# Fitting a nanobody to a LysR-type protein

How can a binder grip a mostly helical surface where charged and polar side chains sit among greasy ones? Covering hydrocarbon is favorable, but burying a charge is costly unless it finds a partner. This site, on a Pseudomonas HTH LysR-type domain-containing protein, poses that problem.

Target sequence: MLGSLADIDLRMLRVFCAIVDAGGFTAAQARLNTSLSRLSVVVRDLEERLGYSLCRRGSSGFQLTDQGQELFEAAQLLFADIERFRQHANRLGPSPASSCRSAVSTA

Starting nanobody: QVQLQESGGGLVQPGGSLRLSCAASGSSRIFSTMGWYRQDPGKGRELVALITVDGFAEYAGSVKGRFTISRDNAKNTVYLEMSSLKPEDTAVYYCNAAQILRRGRREDFWGQGTQVTVSS

Predicted complex (target, then binder):
């Protein structure tokens, strides 16, 4: 059962989502430049923390379990909100254009 | 019913810049990836760039460092900022959006395309 969310939980969820987006572990290996064994360990660790399986082999290769599909959809919404937060946070800082003043006299 | 509407194409000189936009409508599900493909007449579509919900971007080698993909998840909109454009970037650019359905099945949606022409 997943307790309080830690940074490692978010990292494992990102890897899981990347595998799904790529269409499987082999495709994700190329996309993420990471070994199959590393990806498998990350997903296995996530499944252990959750207490249920996310993926299985099927006749057409990589498949999500029903819980894997539900978790993926929830994770996509979570990461969309995190991205919106990141964009908002970045808007509070100085604009890149405002920091480019070398062509203007300071006298 | 999912619809994708591209905009921002046109004619530009070599070394110039363009910004493509594509808005998706007609789905209650978030798109897992959005992206851009391009096609010369009589050839297949090739990936230009794609981006995930959390901002991971992948680029074709020929455009890396010159093009930047981004998305606004709240607006279901993907953008392609193209700089240092070359004549070989001339193509029809197609917006793509994908959803991951039951059992992880990918379903792709496509826009009608927007012409980008780079010539002097």
């Amino acid at each position: 059962m997943l307790g309080s969310l830690a940074d490692i939980d978010l990292r494992m969820l990102r890897v899981f989502c990347a595998i799904v987006d790529a269409g499987g572990f082999t495709a994700a290996q190329a996309r993420l430049n990471t070994s199959l064994s590393r990806l498998s360990v990350v997903v296995r660790d996530l499944e252990e923390r959750l207490g249920y399986s996310l993926c299985r082999r099927g006749s057409s290769g990589f498949q999500l379990t029903d819980q894997g599909q539900e978790l993926f959809e929830a994770a996509q919404l979570l990461f969309a909100d995190i991205e919106r937060f990141r964009q908002h946070a970045n808007r509070l800082g100085p604009s890149p254009a405002s920091s480019c003043r070398s062509a203007v006299s300071t006298a | 019913q999912v619809q994708l509407q591209e905009s921002g194409g046109g004619l530009v000189q070599p070394g110039g810049s363009l910004r493509l936009s594509c808005a998706a409508s007609g789905s209650s599900r978030i798109f897992s990836t959005m992206g851009w493909y391009r096609q010369d007449p009589g050839k297949g579509r090739e990936l230009v760039a794609l981006i995930t919900v959390d901002g991971f971007a992948e680029y074709a080698g020929s455009v890396k460092g010159r093009f930047t993909i981004s998305r606004d998840n709240a607006k279901n909109t993907v953008y392609l900022e193209m700089s240092s454009l070359k004549p070989e970037d001339t193509a029809v650019y197609y917006c793509n959006a994908a959803q991951i359905l039951r059992r992880g099945r990918r379903e792709d949606f496509w826009g009608q395309g927007t012409q980008v022409t780079v010539s002097s």

All structures and outcomes here are computed predictions, not measurements. Numbering is sequential along each chain rather than following an antibody scheme. Substitutions are always in the binder, and each mutant is built from and compared with the working design, the best so far.

## T33S and R103G

Are T33S and R103G likely to reinforce the interaction? Yes, likely reinforced, and both enter the working design.

In CDR1, Thr33 rests against target Asp21, whereas Ser33 hydrogen-bonds to it. In CDR3, Gly103 keeps the backbone bond to target Leu64, adds one to Gln69, and probably relieves repulsion between Arg103 and target Arg56. Binder Arg106 gains a salt bridge to target Asp21, though it nears Arg31, while binder Ser32 and Ile100 lose some contact.

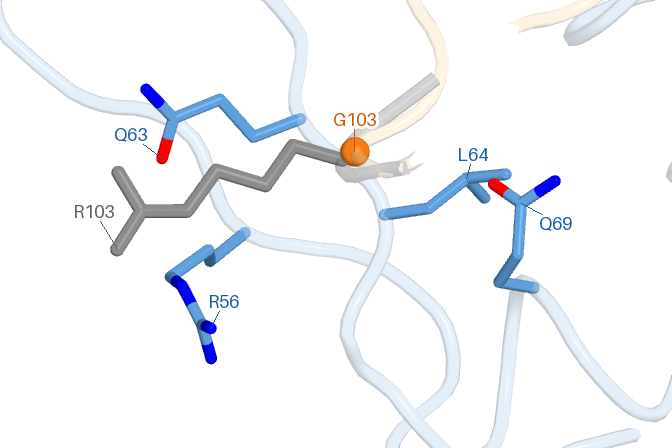
R103G near target Arg56, Leu64 and Gln69, with the old side chain gray, the new one orange and target residues blue. Only one of the repeated predictions is pictured each time, with dashes for its possible hydrogen bonds; only those that persist from model to model count as bonds in the text.

## S33N and G55T

Would you keep the S33N/G55T mutant or drop it? Drop it; predicted binding suffers badly.

No reliable complex emerges. Asparagine may be too long to reproduce Ser33's bond to target Asp21, or threonine may strain CDR2 where Gly55 skims target Glu83.

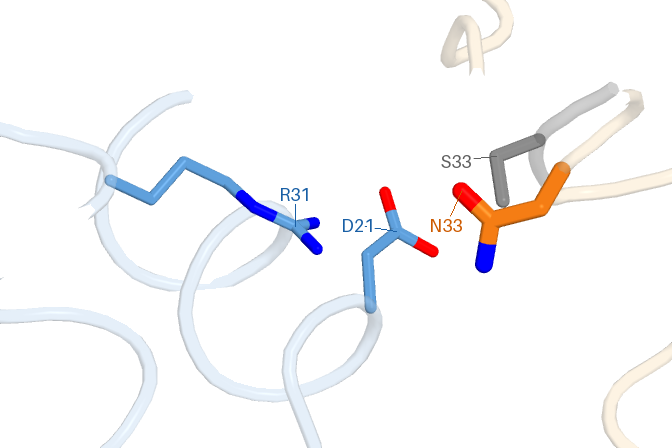
S33N near target Asp21 and Arg31.

## S32T and A57I

Where does the S32T/A57I mutant land relative to the working design? Far below it, by prediction.

Thr32 keeps serine's hydrogen bond to target Asp21, and position 57 makes no lasting contact either way. The damage seems indirect: despite new contacts elsewhere, binder Ser33 loses its bond to Asp21, and binder Asp54 and Glu58 lose their salt bridges to target Arg14 and Arg31.

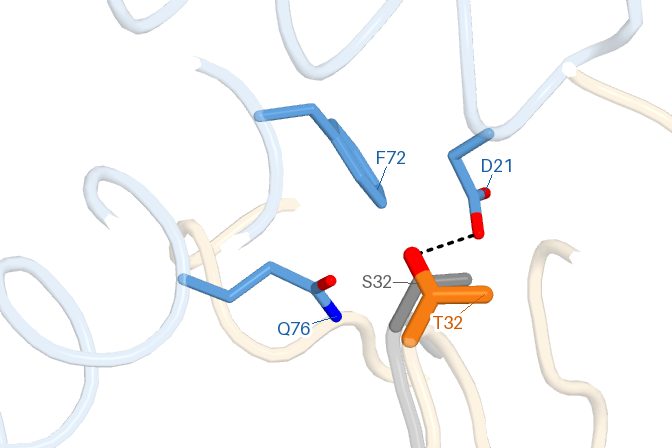
S32T near target Asp21, Phe72 and Gln76.

## F56E and G104Y

Would F56E and G104Y make the binder better? Probably not; it looks much worse.

The binding mode becomes uncertain. Glutamate puts a charge where Phe56 lies against target Arg31 and Leu32. Tyrosine may crowd CDR3 where Gly104's backbone bonds to target Gln69.

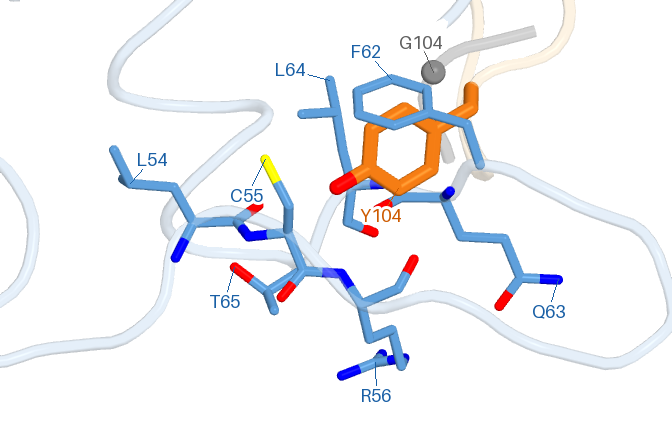
G104Y laid onto the earlier pose, near target Arg56, Phe62, Gln63 and Leu64.

## I30E and L101P

Does the I30E/L101P mutant hold onto the target as well as before? No, its predicted hold is far weaker.

It has no dependable placement. Ile30 only grazes target Gln76 and Ala80, and Leu101 grazes Gln69, so lost contacts explain little. Glutamate may be costly near hydrocarbon, or proline may distort CDR3.

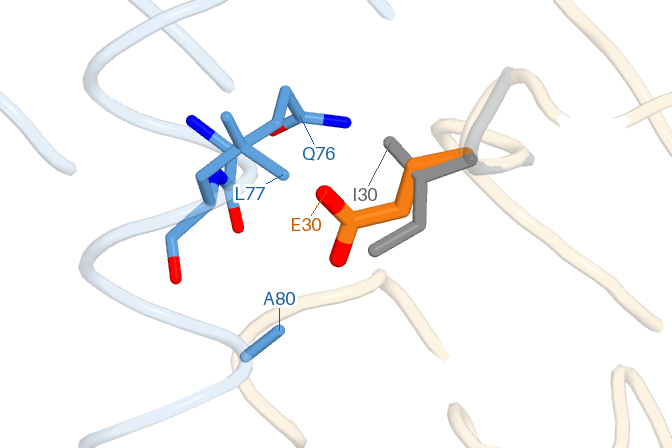
I30E laid onto the earlier pose, near target Gln76, Leu77 and Ala80.

## G55A and R106S

Gain, loss or no change from G55A and R106S? A large predicted loss.

The modelled complex is unreliable. Arg106 binds both the carboxylate and backbone of target Asp21, a reach serine lacks. Alanine may also restrict the loop at Gly55, beside target Glu83.

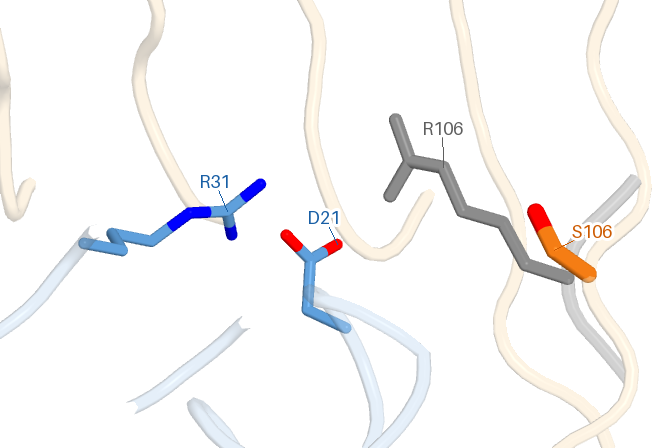
R106S laid onto the earlier pose, near target Asp21 and Arg31.

## I30L and T52L

Is the interaction likely to be reinforced by I30L and T52L? Yes, likely by a wide margin, and both join the working design.

Ile30 only brushes the target, but Leu30 settles against its Gln76 and Leu77. In CDR2, Thr52's faint contacts give way to Leu52 nestling against target Ala18 and Asp21. Leucine branches farther from the backbone, plausibly filling gaps at both spots. Binder Ile100 also regains its backbone bond to target Gln69.

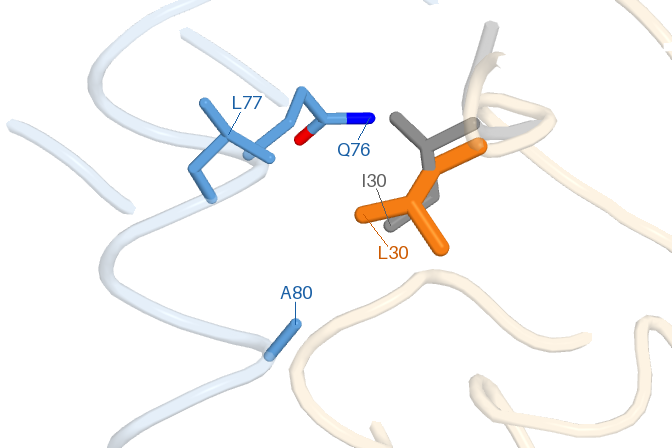
I30L near target Gln76, Leu77 and Ala80.

## L52N and G103Y

Is the L52N/G103Y mutant one to keep or drop? Drop it; expected binding falls sharply.

No convincing arrangement is found. Asparagine resembles leucine in shape but offers target Ala18 a polar amide. Tyrosine may hinder the backbone bonds that Gly103 makes to target Leu64 and Gln69.

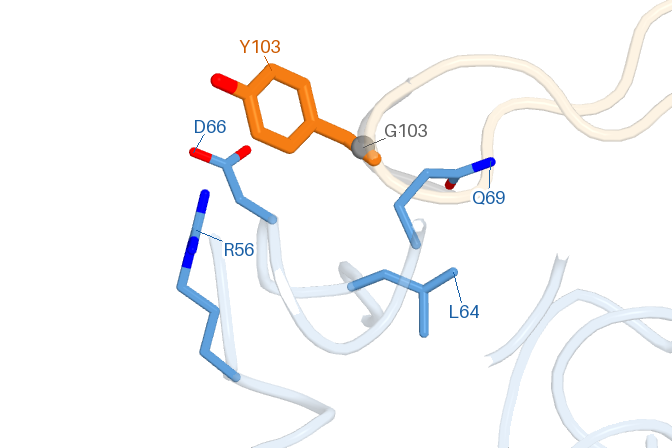
G103Y near target Arg56, Leu64, Asp66 and Gln69.

## L52W and I100L

Where do L52W and I100L place the binder? Far below the working design in predicted binding.

Its position on the target is unresolved. Tryptophan may overfill Leu52's space beside target Ala18 and Asp21, while leucine may not match Ile100's fit against target Val20 and Phe72.

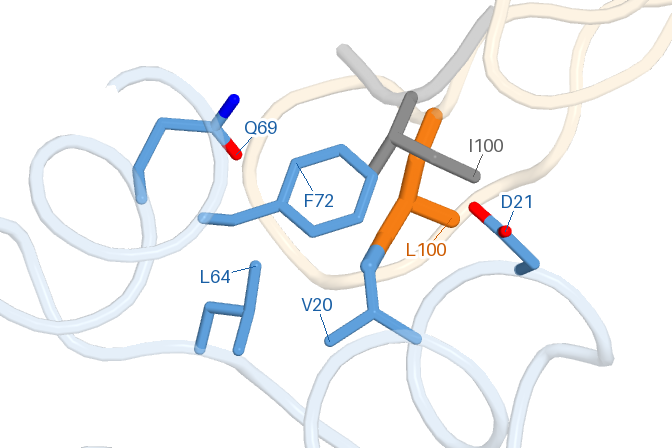
I100L near target Val20, Gln69 and Phe72.

## L52I and A98G

Would L52I and A98G improve the binder? Probably not; it looks far worse.

Ile52 still meets target Ala18 and Asp21, while Gly98 gives up alanine's light touch on Asp21. Although other contacts form, binder Val53 leaves target Phe79, and binder Ile100 and Gly104 lose their backbone bonds to Gln69. Glycine may loosen the base of CDR3.

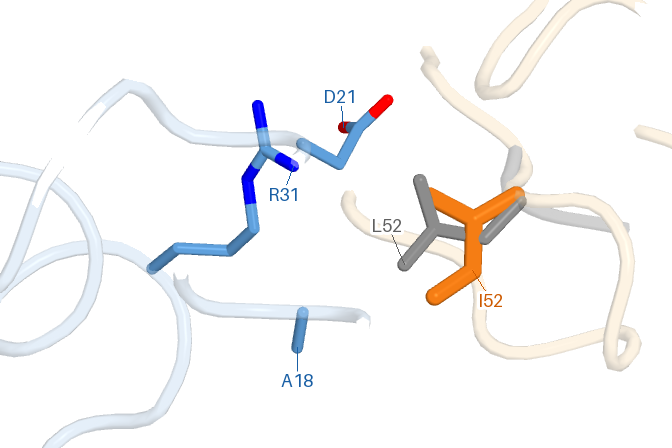
L52I near target Ala18, Asp21 and Arg31.

## S32L and L50Q

With S32L and L50Q, does the binder hold on as well as before? No, it is predicted to hold much less well.

The complex cannot be modelled with confidence. Leucine lacks the hydroxyl that binder Ser32 offers target Asp21, and glutamine makes Leu50's greasy contact with target Arg31 more polar.

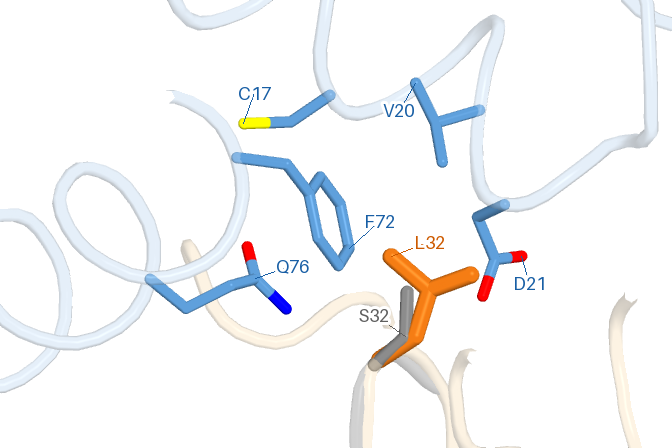
S32L laid onto the earlier pose, near target Val20, Asp21 and Phe72.

## L101Y and R106Y

Do L101Y and R106Y bring gain, loss or no change? A heavy computed loss.

No trustworthy fit appears. Leu101 only skims target Gln69, so the likelier cause is that neutral tyrosine cannot replace Arg106's salt bridge to target Asp21.

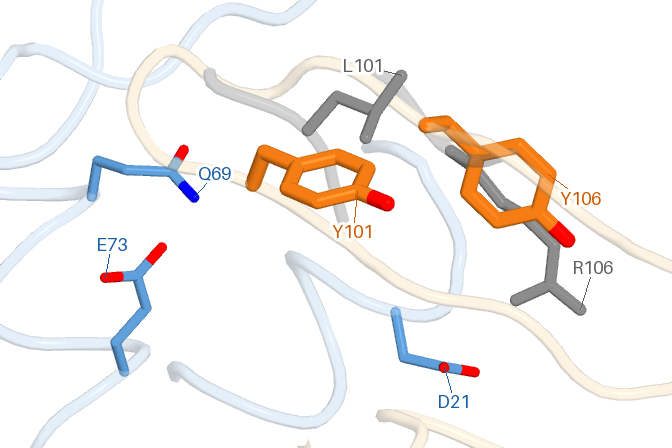
R106Y and L101Y laid onto the earlier pose, near target Asp21, Gln69 and Glu73.

## L30R and I100F

Are L30R and I100F likely to strengthen the interaction? No, they likely undermine it severely.

The bound arrangement is in doubt. Arginine brings charge to Leu30's contact with target Gln76 and Leu77, and a rigid ring may not fit where Ile100 meets target Val20 and Phe72.

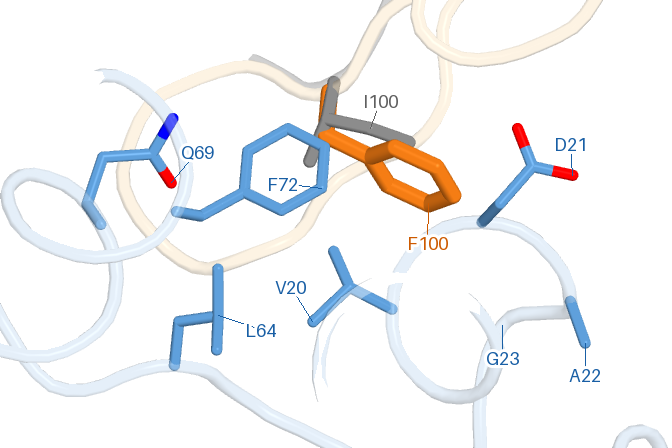
I100F laid onto the earlier pose, near target Val20, Asp21 and Phe72.

## F31I and L52I

Would you keep or drop the F31I/L52I mutant? Drop it; predicted binding suffers.

Ile31 grazes target Gln76 as Phe31 does, and Ile52 retains leucine's partners. As in the earlier L52I mutant, binder Val53 loses target Phe79 and binder Ile100 loses its bond to Gln69. The repetition suggests that branching near the backbone at position 52 shifts the fit.

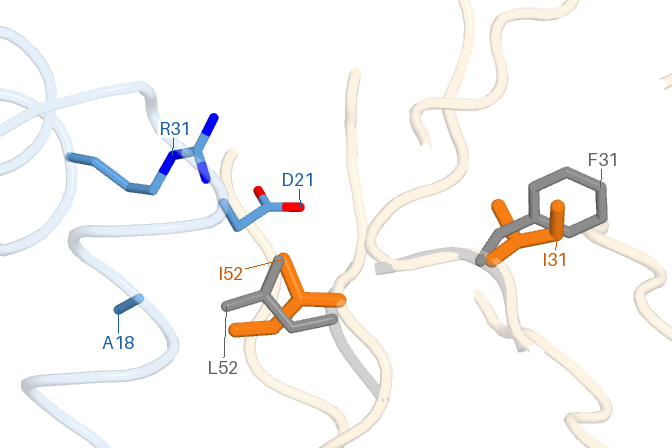
L52I and F31I, with target Ala18, Asp21 and Arg31.

## F31A and R106Y

Where does the F31A/R106Y mutant land? Far below the working design, as modelled.

It finds no well-defined position. Phe31 hardly reaches target Gln76, though its ring may support CDR1. Losing Arg106's bridge to target Asp21 again accompanies a steep drop, but that change is never tested alone.

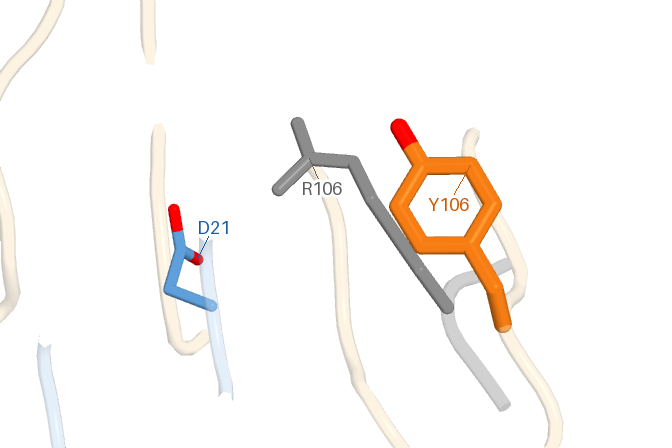
R106Y laid onto the earlier pose, near target Asp21.

## R29H and F56I

Would R29H and F56I make a better binder? Probably not; it looks worse.

In CDR1, shorter, mostly neutral histidine loses Arg29's salt bridge to target Glu73. Ile56 gives up phenylalanine's broad contact with target Arg31 and Leu32, merely brushing Arg14. Binder Leu30, Leu52 and Ile100 also lose contacts.

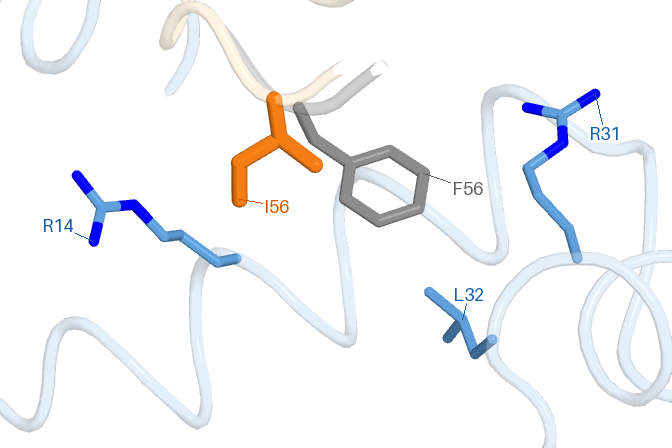
F56I near target Arg14, Arg31 and Leu32.

## What this target wants

The best design combines I30L, T33S, T52L and R103G. Its modelled interface is confident, and its predicted binding is far better than the start's.

Final sequence: QVQLQESGGGLVQPGGSLRLSCAASGSSRLFSSMGWYRQDPGKGRELVALILVDGFAEYAGSVKGRFTISRDNAKNTVYLEMSSLKPEDTAVYYCNAAQILRGGRREDFWGQGTQVTVSS

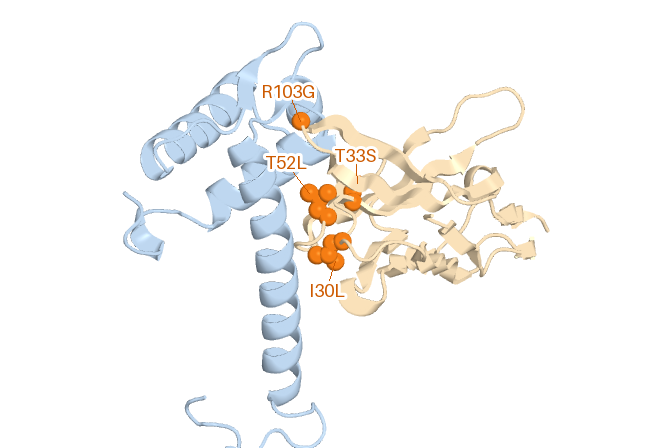
The final complex, with the target pale blue, the binder pale orange and side chains that differ from the start as orange spheres.

Because substitutions come in pairs, individual preferences are inferences. The predictions favor surrounding target Asp21 with small hydroxyls at binder positions 32 and 33 and arginine at 106. They also favor complementary charges: binder Arg29, Asp54, Glu58 and Arg102 pair with target Glu73, Arg14, Arg31 and Asp66, respectively.

Nonpolar contacts appear to need the right shape: binder Leu30 against target Leu77, Leu52 against Ala18, Val53 against Phe79, Leu50 and Phe56 against Arg31, and Ile100 against Val20 and Phe72. Glycines at binder positions 103 and 104 seem to let the backbone reach target Leu64 and Gln69.

The predictions argue against enlarging those glycines or binder Gly55, adding charge to the nonpolar contacts, removing salt bridges, and assuming that leucine and isoleucine are interchangeable.